# A nanobody against a Nitrososphaerota (2Fe-2S)-binding protein

The surface covered by this nanobody was a patchwork of loops, strands and short helical segments on a (2Fe-2S)-binding protein from Nitrososphaerota. Each effect was worked out by comparing predicted complexes, so structures and outcomes alike were computed rather than measured.

Target sequence: MTVEGAFANVNDMEPDSSIVFPYPRTGDAEKDAEPFRRYQLIRLASDAGGDANDVSSLRIYSMVCVHLWCLWDYIEGREIEVDGEKLTGNIECPCHGSNYDPRTGQAHKGPAMLQSKPNDALPTLPVEVDEKGDVWVLPPDTALDKNGVVGMGRYVEL

Starting nanobody: QVQLVESGGGLVQAGGSLRLSCAASGRTSNVNRMGWFRQAQGKEREFVATIRWSNGITYYTNSVKGRFTISRDDATNTVYLQMNSLKPEDTAIYYCAAKEEIRDERGFVRRLFAYWGQGTQVTVSS

Backbone model:
């Protein structure tokens, strides 16, 4: 069940998993379905640093591939090699074969690799985890202190 | 329709062991991950362990690593949780769950634990 206003809890996410969500969430189903509102929260696999129940295990990326704006997906259990390092889990765009490293959002395969920096990597959103393990998404242009921001997205929609 | 039936819960002293079983009937290929969650009284439900059916890869929450082992038996569609060195804080209702992966016509994949057992109580006395 998706909880309105509550995003996710890290204690409910196993490593090597992902959740699709809209950001900013408006409550309008048509707006919330727009491609540029589509993000994935990824909990990294164990071999990629996903074991801690805190923010270090989590990444948020725009689902819009930087090549030609197809929507990618996270492929659980996909074995990959990036810069000589074997990892589990991959971000794969179905249209032209661009792949991205889940740890960094950096393209490691396909035409997205040929984009000019920084456009060879997926846009990110800041993420926080509170004392209860609840996951919060913060606006990309907000400076944050370690204790101060709860109430995701609403700071920015104005 | 996937149906999950847990067994093996009970009362045990700290330091003891229990083995939970979860028989899954009706599992299909779009259910490639199964696992265990637990909920202690007054607390949120939490992930304990999962296993990916296709390749046997396992994940554990940190508080159980080295003490609990999840495994599967392909012939019986059964998932096990071997719980060793049990502590009072392991006291909870343990739920078996199966993760369904559904791909829609646009290629988007929805992944959620859609199937849950009734739960089995584990009580660890000090």

Numbering is sequential along each chain and follows no antibody scheme. On the target, the site took in the stretch from Asn11 to Pro22 and a neighbouring segment bearing Asp73 and Glu76. The nanobody met it with all three complementarity-determining regions (CDRs) and part of its framework. Each variant was made from the current lead, initially the starting nanobody, and compared with it.

## CDR3 and CDR1 around the target's Asp73 and Glu76

With Arg111Leu in place, predicted binding was weaker than for the current lead. This CDR3 arginine had formed salt bridges with the target's Asp73 and Glu76, and hydrogen bonds with Ser18 and the backbone of Tyr74. A leucine side chain can make neither kind of bond, which probably explained the loss, although the variant could not be placed reliably on the target.

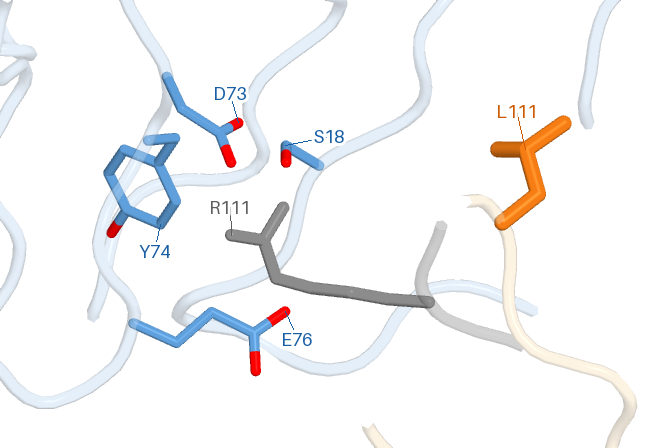
Arg111Leu laid onto the earlier pose, with the old side chain gray, the new one orange and target residues Ser18, Asp73, Tyr74 and Glu76 blue. Dashes in these pictures mark polar contacts in a single prediction; the text goes by what most predictions agree on, which may be fewer bonds.

The Asn32Tyr variant performed better in the predictions and became the current lead. In CDR1, the asparagine had made no lasting contact, whereas tyrosine lay against the target's Glu76 and hydrogen-bonded to it. Nanobody Tyr59 also gained contact with target Ala45, while nanobody Arg52 lost a salt bridge to target Asp16. The longer side chain apparently put an idle position to use.

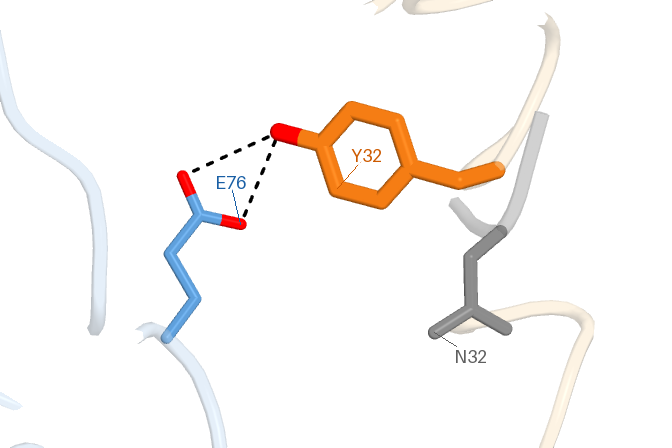
Asn32Tyr beside target Glu76.

Consider Arg111Ala. Relative to the current lead, predicted affinity was lowered. The salt bridge to target Asp73 disappeared, and alanine only grazed target Ile19. The nanobody shifted, losing contacts at its Tyr32, Arg33 and Tyr59. Together with the leucine result, this suggested that position 111 needed a long, charged side chain.

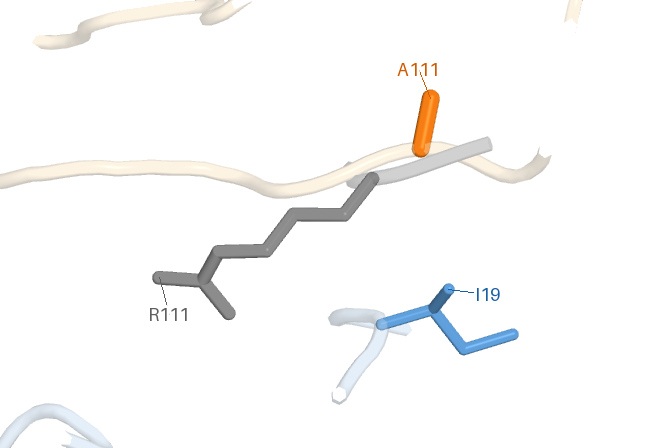
Arg111Ala near target Ile19, with the previous binder laid onto the new pose.

Following Tyr32Arg, the nanobody was predicted to bind far more weakly. Arginine did not take over the tyrosine's hold on target Glu76 and found no other stable partner, while nanobody Tyr59 parted from target Ala45 and Ser46. A complementary charge was evidently not enough.

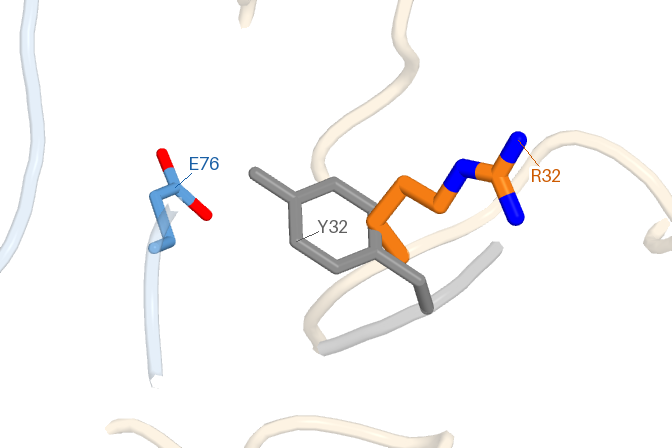
Tyr32Arg with target Glu76.

Tyr32Trp pushed computed binding sharply downward. Where tyrosine had bonded to target Glu76, tryptophan gave no trustworthy arrangement of the complex. Its larger ring system may not have fitted, but there were no contacts to confirm this.

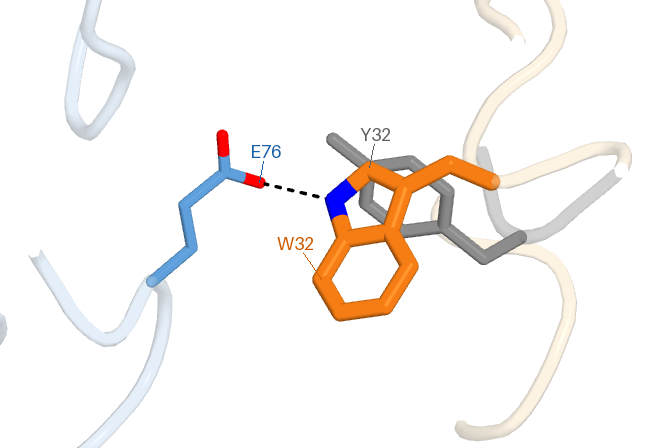
Tyr32Trp with target Glu76.

## CDR3 around the target's Val20 and Glu14

With Arg110Gln in place, predicted binding was stronger, and this variant, retaining Tyr32, became the current lead. The arginine had lacked a regular partner, whereas glutamine rested on target Val20. A neutral side chain of moderate length plausibly sat more comfortably beside this hydrophobic strand residue and the target's nearby Arg38.

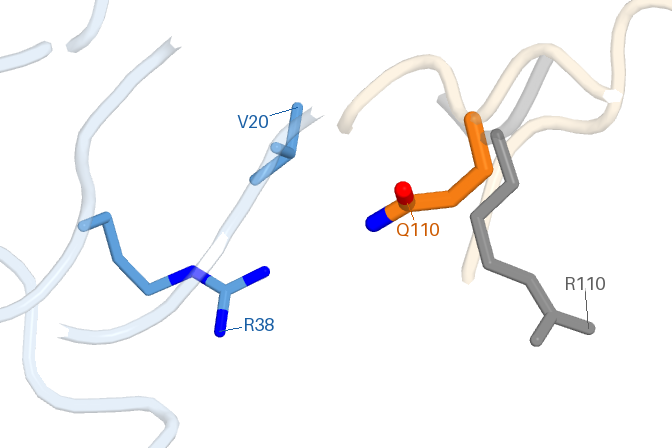
Arg110Gln with target Val20 and Arg38.

Against the target, the Phe113Gly variant was predicted to perform far worse than the current lead. The ring had covered target Glu14, and glycine offered nothing in its place. The nanobody moved, gaining contacts through its Lys99, Asp104 and Arg111 but losing others, including the backbone hydrogen bond from framework Phe47 to target Asn11. The ring probably helped to seat the whole binder.

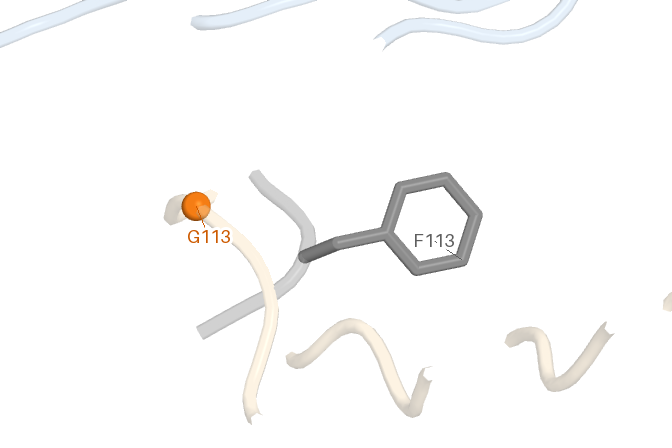
Phe113Gly, with the previous binder laid onto the new pose.

Consider Gln110Gly. Modelled affinity was greatly lowered. Contact with target Val20 vanished, and nanobody Lys99 lost its salt bridge to target Glu76, losses that new contacts elsewhere did not offset. The benefit of glutamine thus seemed to involve more than removal of a charge, although glycine may also have loosened the loop.

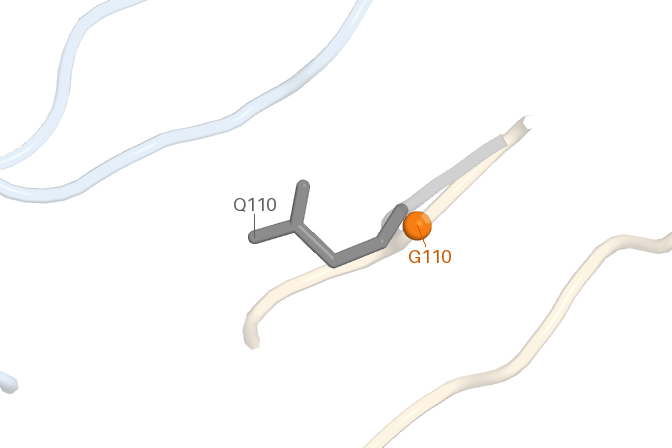
Gln110Gly, with the previous binder laid onto the new pose.

Following Phe108Ile, the nanobody was expected to bind about as strongly as before, and phenylalanine was kept. In the current lead the ring had no persistent contact, while isoleucine touched the target's Val20, Arg38, Met63 and Leu71. The contacts did not explain why this extra packing brought no gain.

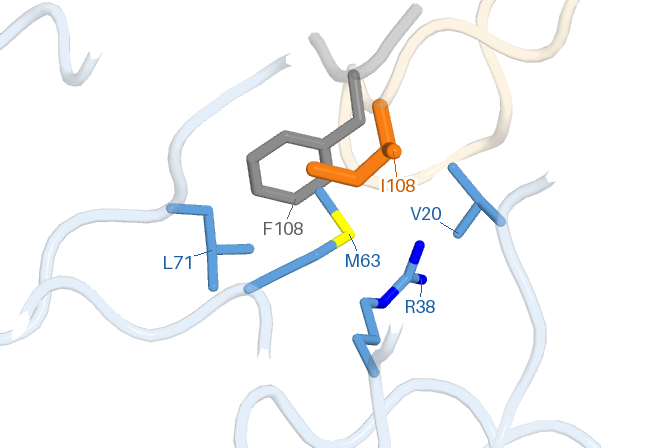
Phe108Ile among target Val20, Arg38, Met63 and Leu71.

Lys99Pro drove predicted binding steeply downward. At the base of CDR3, lysine had bridged the target's Glu14 and Glu76. Proline removed that charge and may have distorted the backbone, and no dependable binding geometry emerged.

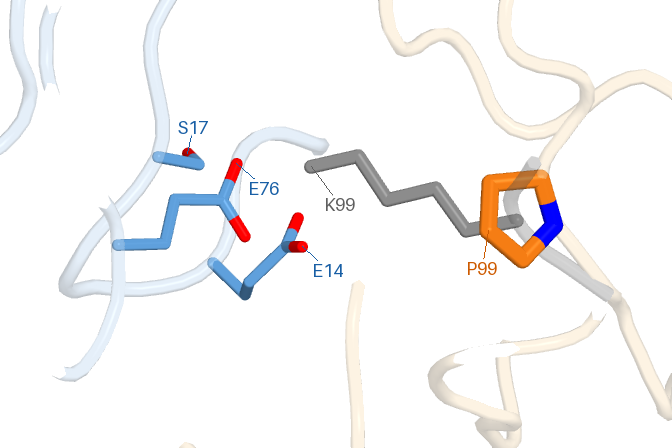
Lys99Pro laid onto the earlier pose, with target Glu14, Ser17 and Glu76.

With Phe113Lys in place, computed binding was far weaker, and the position of the nanobody became uncertain. Lysine might in principle have paired with target Glu14, on which the ring had lain. Taken with the glycine variant, the result pointed to a need for broad nonpolar packing instead.

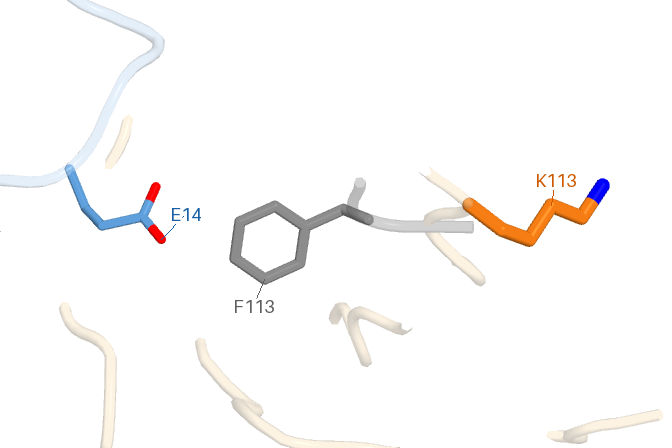
Phe113Lys laid onto the earlier pose, with target Glu14.

## The acidic centre and the CDR3 rim

The Arg33Tyr variant performed far worse in the predictions and yielded no reliable complex. This CDR1 arginine had formed salt bridges with the target's Glu14, Asp16 and Glu76, and a hydrogen bond to the Asp16 backbone. A neutral ring presumably could not balance these clustered carboxylates.

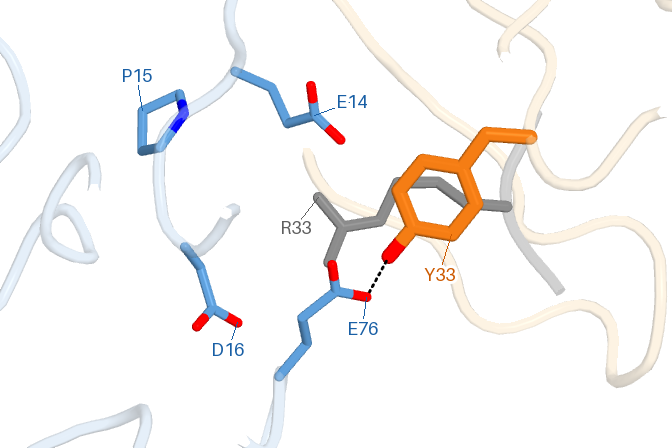
Arg33Tyr with target Glu14, Pro15, Asp16 and Glu76.

Consider Arg106Trp. Predicted affinity was neither appreciably raised nor lowered, and the substitution was not kept. The CDR3 arginine had only brushed target Ala33, while tryptophan lay against target Pro22, Arg25 and Asp32. Meanwhile, nanobody Arg52 lost its packing against target Glu76. The changes may have cancelled, or this rim may have contributed little.

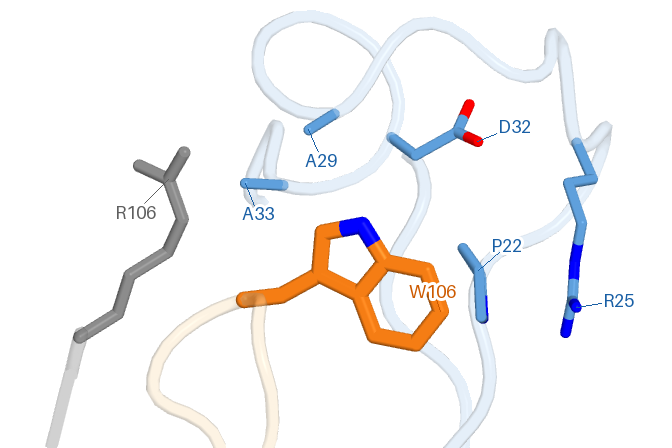
Arg106Trp with target Pro22, Arg25, Ala29, Asp32 and Ala33, the previous binder laid onto the new pose.

## CDR2 and CDR1 around the target's Asp16, Glu76 and Glu79

Following Tyr59Leu, the nanobody was predicted to bind more weakly. The CDR2 tyrosine had spanned the target's Pro15, Asp16, Ala45 and Ser46 and hydrogen-bonded to Asp16, whereas leucine reached only Glu14. The framework gained some contacts, but others were lost at nanobody Arg33, Phe47 and Thr50. Ring and hydroxyl were removed together, so either could have mattered.

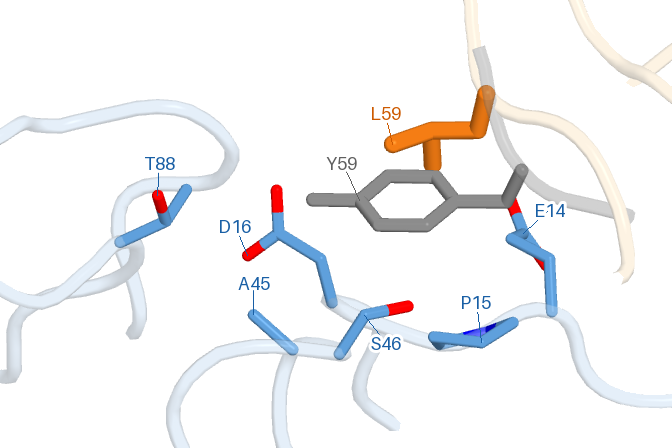
Tyr59Leu with target Glu14, Pro15, Asp16, Ala45, Ser46 and Thr88.

Arg52Phe pushed modelled binding upward, and Phe52 joined Tyr32 and Gln110 in the current lead. The CDR2 arginine had made a salt bridge with target Glu76, while the ring spread across target Asp16, Glu76 and Gly77. Nanobody Ile57 and Phe108 gained contact with target Glu79 and Pro22, respectively, although nanobody Arg33 lost its bridge to target Asp16. With Arg33 and Lys99 already supplying positive charge to Glu76, a flat packing surface was perhaps worth more than another cation.

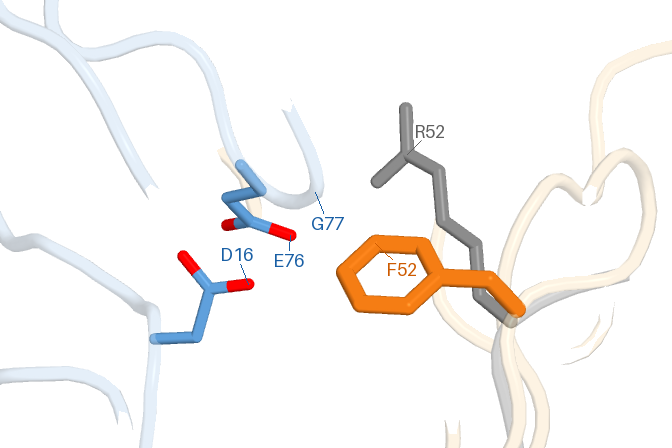
Arg52Phe with target Asp16, Glu76 and Gly77.

With Tyr32Phe in place, predicted binding was about the same, and tyrosine stayed. Phenylalanine gave up the hydrogen bond to target Glu76 but still lay against that residue. This suggested that the six-membered ring, more than its hydroxyl, was what counted at this CDR1 position.

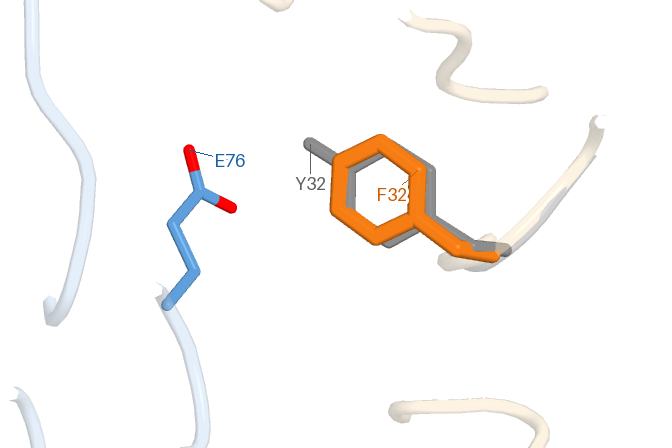
Tyr32Phe beside target Glu76.

The Ile57Arg variant was computed to perform on par with the current lead and was not carried forward. In CDR2, isoleucine had leaned on target Glu79, whereas arginine formed a salt bridge to it and a hydrogen bond to target Thr88. These gains were possibly offset as nanobody Arg33 lost its bridge to target Glu14 and nanobody Phe52 left target Asp16.

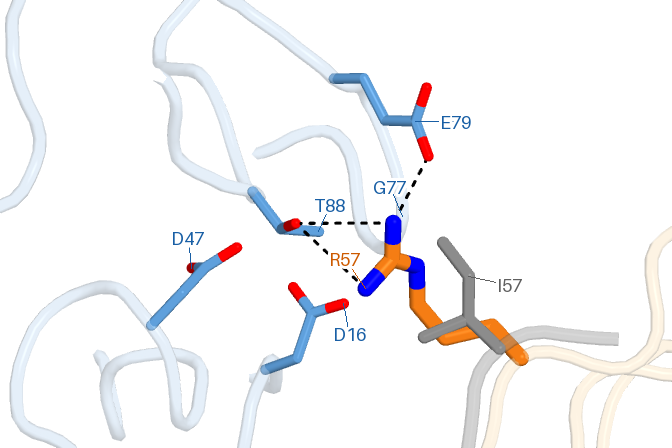
Ile57Arg with target Asp16, Asp47, Gly77, Glu79 and Thr88.

## The interface as a whole

The best design was Asn32Tyr/Arg52Phe/Arg110Gln. Its interface was modelled with confidence, and it was predicted to bind far better than the starting nanobody.

Final nanobody: QVQLVESGGGLVQAGGSLRLSCAASGRTSNVYRMGWFRQAQGKEREFVATIFWSNGITYYTNSVKGRFTISRDDATNTVYLQMNSLKPEDTAIYYCAAKEEIRDERGFVQRLFAYWGQGTQVTVSS

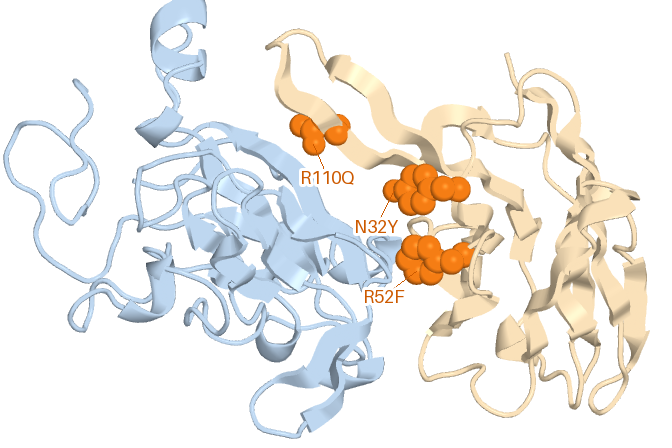
The final complex, with the target pale blue, the nanobody pale orange and the side chains that differ from the start as orange spheres.

The predictions favoured positive charge at particular nanobody positions: Arg33 and Lys99 against the target's Glu14 and Glu76, and Arg111 against its Asp73. Around these they favoured aromatic packing, with tyrosine or phenylalanine at 32, phenylalanine at 52 and 113, and tyrosine at 59. Glutamine suited position 110, where in the final model it both covered target Val20 and hydrogen-bonded to its backbone. Positions 57, 106 and 108 each tolerated the one alternative tried, without benefit.

The predictions argued against neutralising the charged anchors, placing glycine at 110 or 113, trading the ring at 59 for leucine, and enlarging the ring at 32. They also gave no support to adding cations simply because the surface was acidic, since Arg32 and Lys113 both fared far worse than the rings they replaced.